The target is a DUF3168 domain-containing protein.

Target sequence: MKTENEIERDFYTLVKNSDLGAAIRGTVYRSEMRPANADSEDLIVKFLAGTDEQIQTGTVILNIYVPDIDFQDGRKVEDKERIGTLQSLIREFIKNCDSVDYDIKSDGTPYSSQNPDIEQHLIVSRIKFKRFSNE

Starting binder sequence: SEMRAKLRGFLERAAQAQRDVFDFFERQLAFVRENGPGAPPPPELRTPKREGDPNGPLTTPFNPADFERQLGDVRDFTAVKTRKIEAKINA

This is the structural model for those sequences.
Amino acid sequence: MKTENEIERDFYTLVKNSDLGAAIRGTVYRSEMRPANADSEDLIVKFLAGTDEQIQTGTVILNIYVPDIDFQDGRKVEDKERIGTLQSLIREFIKNCDSVDYDIKSDGTPYSSQNPDIEQHLIVSRIKFKRFSNE
Amino acid sequence: SEMRAKLRGFLERAAQAQRDVFDFFERQLAFVRENGPGAPPPPELRTPKREGDPNGPLTTPFNPADFERQLGDVRDFTAVKTRKIEAKINA
Repeated sequence: MKTENEIERDFYTLVKNSDLGAAIRGTVYRSEMRPANADSEDLIVKFLAGTDEQIQTGTVILNIYVPDIDFQDGRKVEDKERIGTLQSLIREFIKNCDSVDYDIKSDGTPYSSQNPDIEQHLIVSRIKFKRFSNE
Repeated sequence: SEMRAKLRGFLERAAQAQRDVFDFFERQLAFVRENGPGAPPPPELRTPKREGDPNGPLTTPFNPADFERQLGDVRDFTAVKTRKIEAKINA
């Protein structure tokens, strides 16, 4: 049986070693590790919840902070092209995940929301996983 | 190949998970026979409550529906993951 910390580390490693992780312009972090004053494009892997029987099941969240871009009228606006690209990479990460131990699927449609405090938008992708509890 | 060796390892874990389901419920049945259907089981014979499922299994001496559900979960996960791994081998 894996702990929450071990599962989060496994997903951090899977993301870091994927085309998605390679595409991140900033840094891939584990939960709580992104600096408070960061303004770069960063991906955070967070274990959300899980249960333990013969199958460990649970949810991992991928959060991607995407800096806003300048619009011709001086506003900072959503970088729709970058967000679309990253959402496509998330979809391919889930579809093409080659971990033998984990089976993963999307838990809902990825969405973006404004983060008004830092001129960034946030992509949120929920991933449901399963693995055998016996190592 | 490496992927085939990983598939064999996965299938060994699947077989062990199935044995663990049977062993657990056989021990629960033995407890009920010895102590009666209303006796509270020791902690090691209780089904953990599933997070996020308000109607998930609670600590019980024996529940045939819980046995069938756990066995079904093992078989379903095994089938899904085996198909995905085999598709990768054959790609």

All structures and binding effects here were computed rather than measured, and may be mistaken.

## Mutant 1: positions 13 and 70

For Arg13 to Met with Gln70 to His, the predicted binding verdict was unfavorable. Arg13 had formed a salt bridge with target Asp101, and Gln70 had rested against target Glu53. Methionine cannot supply that charge, a plausible cost, but the mutant had no reliable pose to inspect. The starting design remained the baseline.

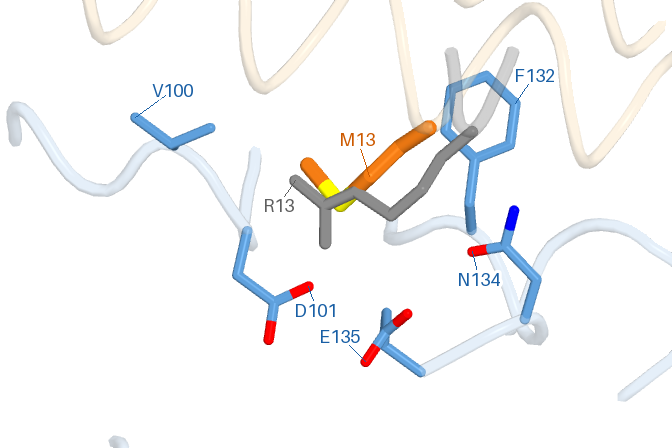
Arg13 to Met (old side chain gray, new orange) near target Asp101, Phe132 and Asn134 (blue). Here and below, any dashes link polar atoms that lie close in one sampled model; the discussion ignores those that don't recur across predictions.

## Mutant 2: positions 70 and 84

In silico, Gln70 to Arg with Lys84 to Arg improved affinity greatly. On the second helix, Arg70 kept glutamine's packing against target Glu53 and added a salt bridge to it, plus a hydrogen bond to target Gln54. Arg84 preserved lysine's salt bridge with target Asp103. A long, positive side chain suits an acidic loop, so Arg70 was the likelier contributor, although neither substitution was tested alone. This became the baseline.

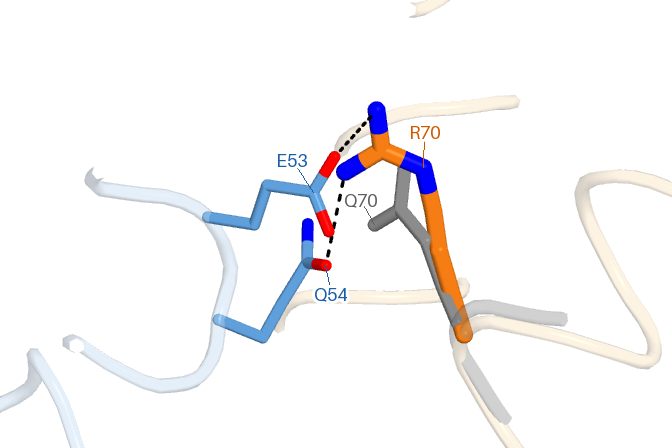
Gln70 to Arg beside target Glu53 and Gln54.

## Mutant 3: positions 21 and 77

Swapping Val21 to Asn and Phe77 to Ile left a much weaker predicted binder. Val21 had touched target Gln54, while Phe77 had lain across the target's strands at Ile55, Asp103, Lys130, Arg131 and Phe132. No dependable pose emerged. Isoleucine is hydrophobic too, but probably could not cover what the flat ring had.

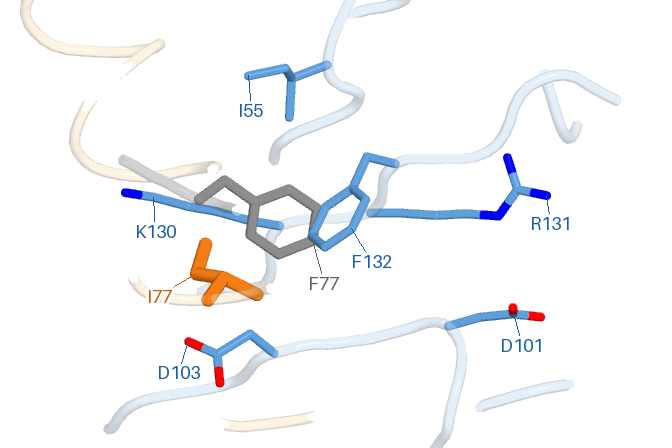
Phe77 to Ile among target Ile55, Asp103, Lys130, Arg131 and Phe132.

## Mutant 4: positions 13 and 77

Arg13 to Tyr with Phe77 to Tyr drew a strongly unfavorable prediction. Arg13, on the first helix, had paired with target Asp101 and hydrogen-bonded to the backbone of target Phe132. Tyrosine removed its charge and added a hydroxyl to the broadly packed ring at 77. With the pose uncertain, either could have been responsible.

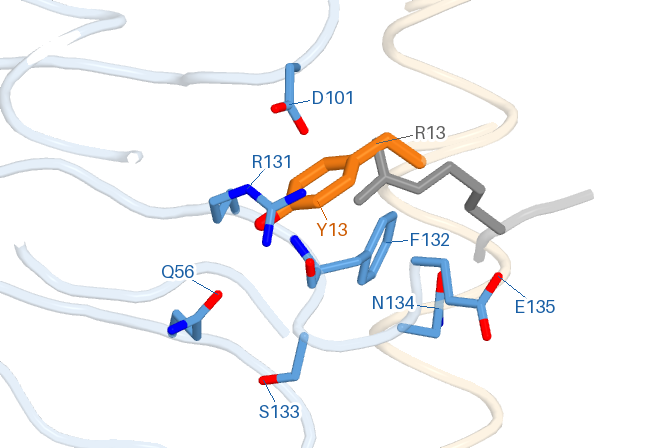
Arg13 to Tyr, overlaid on the baseline pose, near target Asp101, Arg131 and Phe132.

## Mutant 5: positions 69 and 88

With Arg69 to Leu and Lys88 to Ala, computed affinity fell far below the baseline. Arg69 had made a salt bridge with target Glu53, and Lys88 had leaned on target Asp98. The mutant could not be placed reliably, perhaps because both positions lost a positive charge facing an acidic loop.

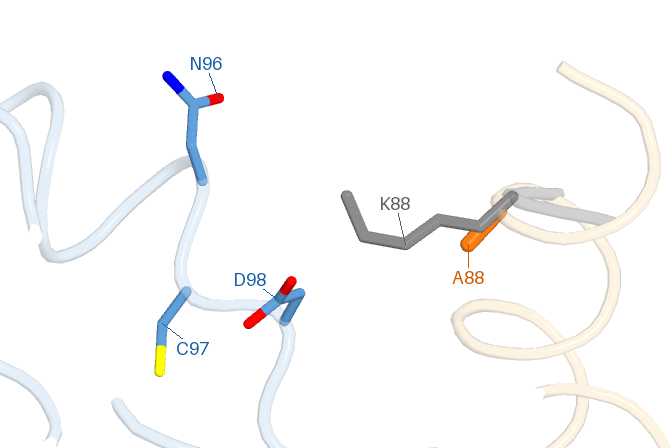
Lys88 to Ala near target Asn96, Cys97 and Asp98.

## Mutant 6: positions 48 and 81

Changing Pro48 to His and Lys81 to Phe weakened predicted binding. Loop position 48 only grazed the target either way. Phe81 packed against target Val100, Tyr102 and Asp103, but gave up lysine's hydrogen bonds to the backbone of target Ser99 and Tyr102. The rigid ring may have repaid that loss poorly, or the binder's loop may have needed its proline.

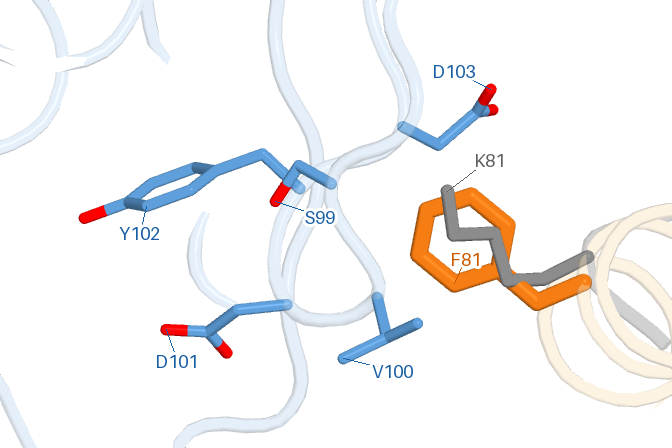
Lys81 to Phe against target residues Ser99 through Asp103.

## Mutant 7: positions 17 and 77

For Ala17 to Ser with Phe77 to Tyr, the modelled verdict was unfavorable. Both residues kept their packing partners, and Ser17 added a hydrogen bond to target Asn134. However, the binder's Arg13 lost its salt bridge with target Asp101. A new bond can apparently be outweighed by a disturbance nearby.

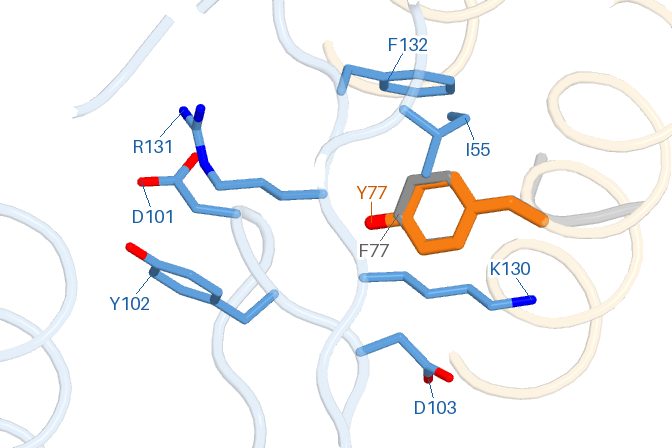
Phe77 to Tyr near target Ile55, Asp101, Asp103 and Phe132.

## Mutant 8: positions 16 and 74

In silico, Gln16 to Glu with Val74 to Ala reduced affinity sharply. Gln16 had rested on target Asn134, and Val74 on target Ile55. No convincing pose was found. Alanine may have been too short to maintain the hydrophobic contact, while glutamate brought negative charge toward an already acidic surface.

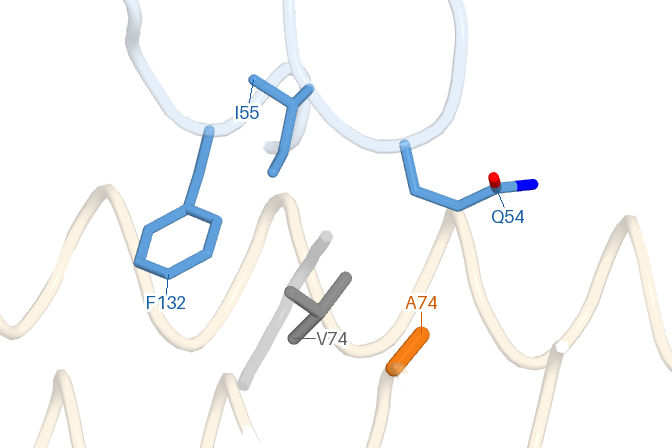
Val74 to Ala, overlaid on the baseline pose, near target Gln54, Ile55 and Phe132.

## Mutant 9: positions 48 and 70

Swapping Pro48 to Leu and Arg70 to Tyr was predicted to give a much weaker binder. Pro48 had scarcely reached the target, whereas Arg70 had bonded to target Glu53 and Gln54. Losing arginine's charge was the more obvious explanation, although the uncertain pose could not confirm it.

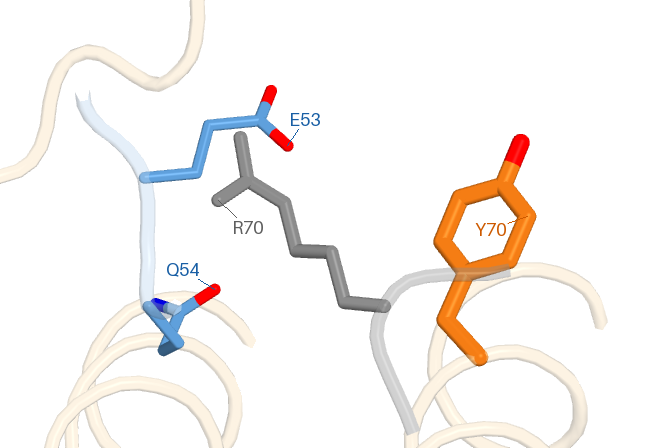
Arg70 to Tyr, overlaid on the baseline pose, beside target Glu53 and Gln54.

## Mutant 10: positions 77 and 80

The computed verdict on Phe77 to Ala with Val80 to Gln was strongly unfavorable, and no trustworthy pose emerged. Val80 had only brushed target Asp103, but Phe77 had spread across the target's strands. Trimming that ring to a methyl group probably emptied the middle of the interface.

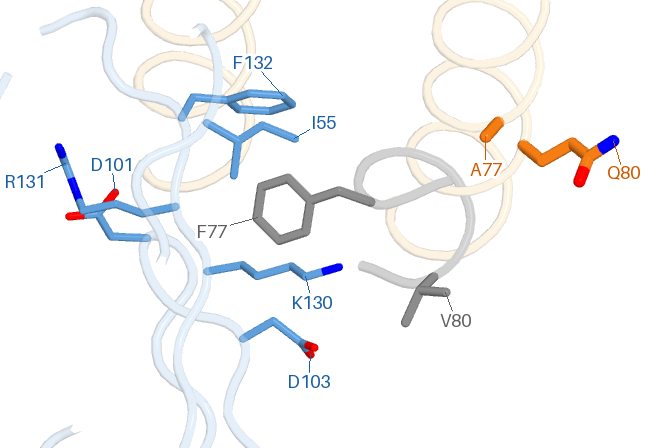
Phe77 to Ala and Val80 to Gln, overlaid on the baseline pose, near target Ile55, Asp103 and Phe132.

## Mutant 11: positions 69 and 84

With Arg69 to Glu and Arg84 to Gln, predicted affinity declined steeply. Arg69's salt bridge with target Glu53 vanished, and Glu69, now sharing that residue's charge, made no lasting contact. Gln84 still reached target Asp103, but through a hydrogen bond instead of a salt bridge. Both ends of the contact along this helix had lost a charge pair, which likely explained the drop.

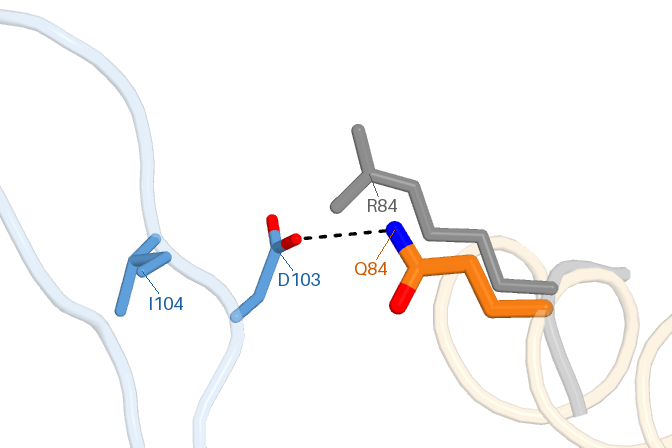
Arg84 to Gln beside target Asp103 and Ile104.

## Mutant 12: positions 81 and 85

Changing Lys81 to Met and Ile85 to Met produced a stronger predicted binder. Met81 gave up lysine's backbone hydrogen bonds but packed along target Val100 through Asp103. Met85 settled against target Val100, which isoleucine had hardly reached. The binder's Arg84 also gained hydrogen bonds to the backbone of target Cys97 and Ser99.

Phe81 had lost the same bonds and fared worse, so methionine's flexibility may have suited this loop, though the partner substitutions differed. The pair joined Arg70 and Arg84 in the new baseline.

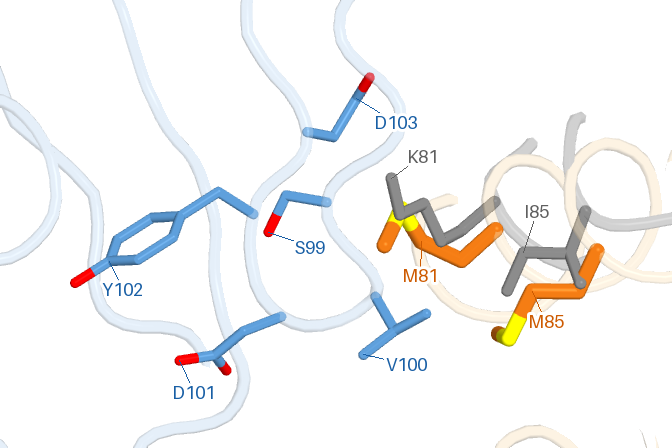
Lys81 to Met and Ile85 to Met along target Ser99 through Asp103.

## Mutant 13: positions 6 and 21

For Lys6 to Met with Val21 to Ile, the predicted verdict was strongly unfavorable. Position 6 still packed against target Val100, and position 21 against target Gln54. These contacts did not explain the loss.

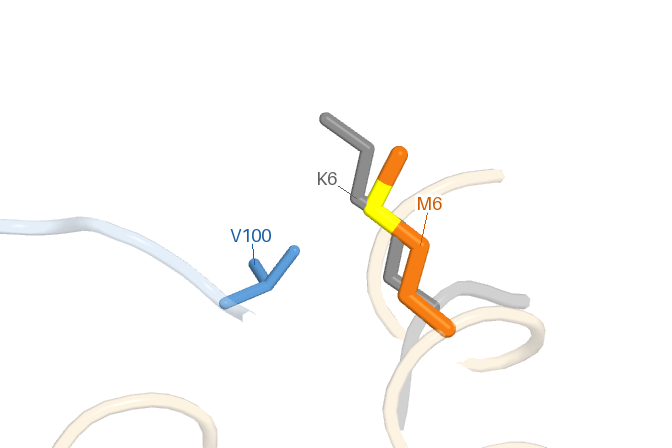
Lys6 to Met beside target Val100.

## Mutant 14: positions 14 and 21

In silico, Ala14 to His with Val21 to Leu lowered affinity. The larger side chains kept the same partners, target Phe132 and Gln54 respectively, while the binder's Arg84 lost its hydrogen bond to the backbone of target Cys97. Extra bulk on the first helix may have nudged the binder out of position.

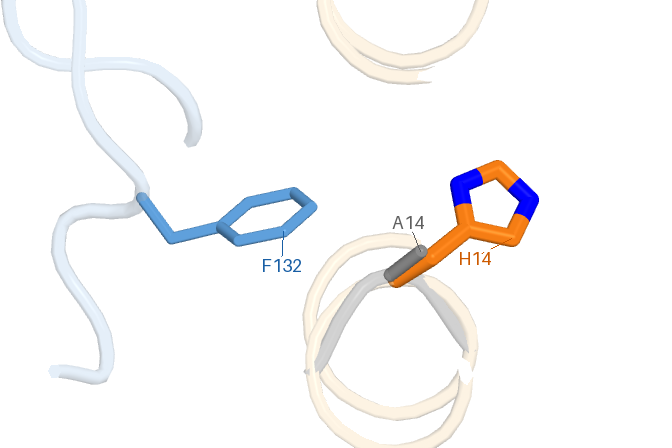
Ala14 to His against target Phe132.

## Mutant 15: positions 21 and 69

Swapping Val21 to Leu and Arg69 to Gln left a far weaker binder in the prediction. Leu21 still touched target Gln54, but Gln69 offered nothing in place of the salt bridge with target Glu53. Leu21 had also appeared in the previous, milder decline, which cast suspicion on Gln69 without isolating it.

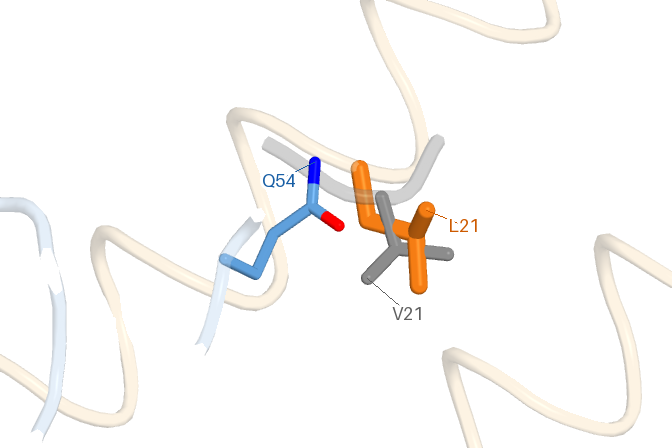
Val21 to Leu beside target Gln54.

## Mutant 16: positions 21 and 69

Val21 to Ala with Arg69 to Lys received a strongly unfavorable computed verdict. Ala21 retained contact with target Gln54. Lys69, though positive, did not sustain the salt bridge with target Glu53, suggesting that arginine's reach and forked tip mattered as well as its charge.

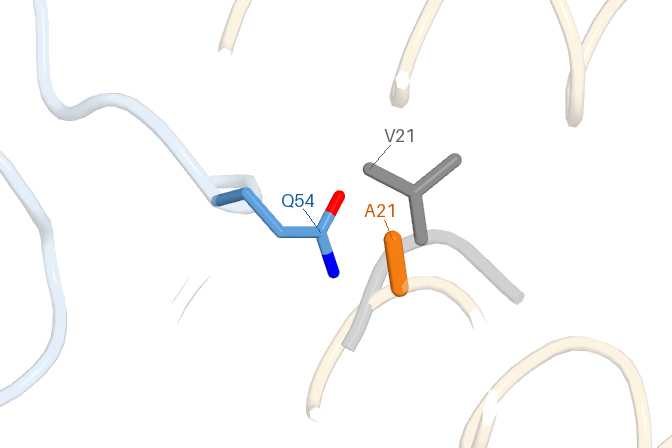
Val21 to Ala beside target Gln54.

## Mutant 17: positions 17 and 77

With Ala17 to Glu and Phe77 to Tyr, modelled affinity dropped far below the baseline. Both kept their packing. Tyr77 added a hydrogen bond to the backbone of target Asp101, and the binder's Asp73 gained a salt bridge with target Lys130. Yet the binder's Arg13 lost its bonds to target Asp101 and Asn134. Its salt bridge had also broken in mutant 7, so Tyr77, a larger residue at 17, or both probably displaced it.

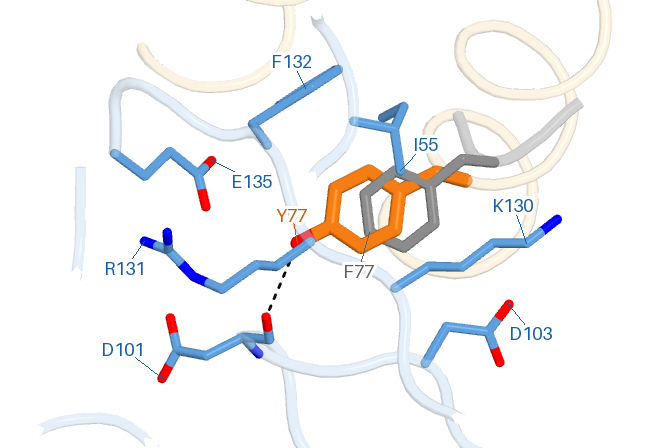
Phe77 to Tyr near target Asp101, Asp103, Lys130 and Phe132.

## Mutant 18: positions 31 and 63

Changing Phe31 to Trp and Asn63 to Val left predicted binding about the same. Neither the helix position nor the loop position made steady contact with the target, before or after, which probably explained the indifference. The baseline was kept.

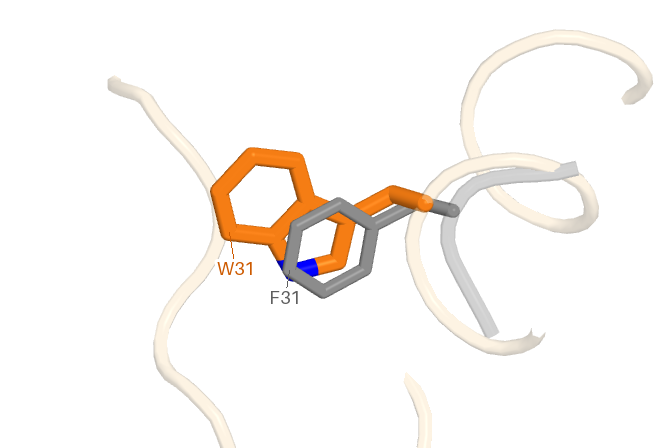
Phe31 to Trp, with no target residue near enough to draw.

## The resulting design

The best design was mutant 12, carrying Gln70 to Arg, Lys81 to Met, Lys84 to Arg and Ile85 to Met. It was predicted to bind far better than the starting design, with a confidently modelled interface.

Final binder sequence: SEMRAKLRGFLERAAQAQRDVFDFFERQLAFVRENGPGAPPPPELRTPKREGDPNGPLTTPFNPADFERRLGDVRDFTAVMTRRMEAKINA

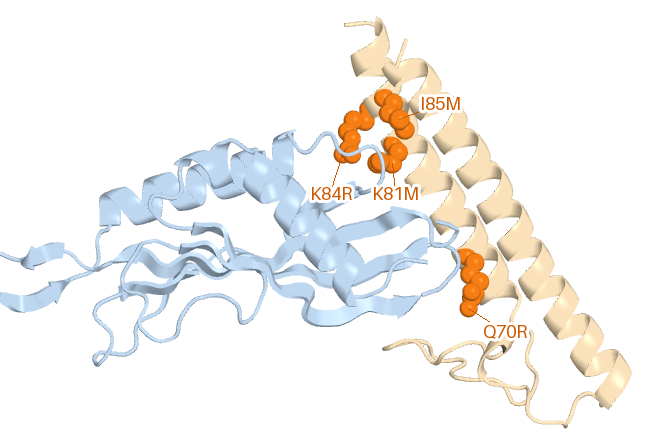
The final complex, with the target pale blue, the binder pale orange and the substituted side chains as orange spheres.

Because substitutions came in pairs, preferences at single positions remained inferences. The predictions favored a hydrophobic center, with the binder's Phe77 across the target's strands, Val74 on target Ile55, and Phe10, Ala14 and Ala17 around target Phe132. They also favored flexible methionines at 81 and 85 against target Val100.

Around that center, they favored positive side chains facing the target's acids: Arg69 and Arg70 at Glu53, Arg13 at Asp101, Arg84 at Asp103 and Lys88 at Asp98. They disfavored mutants that removed those charges, put even lysine at 69, shrank or hydroxylated Phe77, enlarged Ala14 or Ala17, or replaced Val21.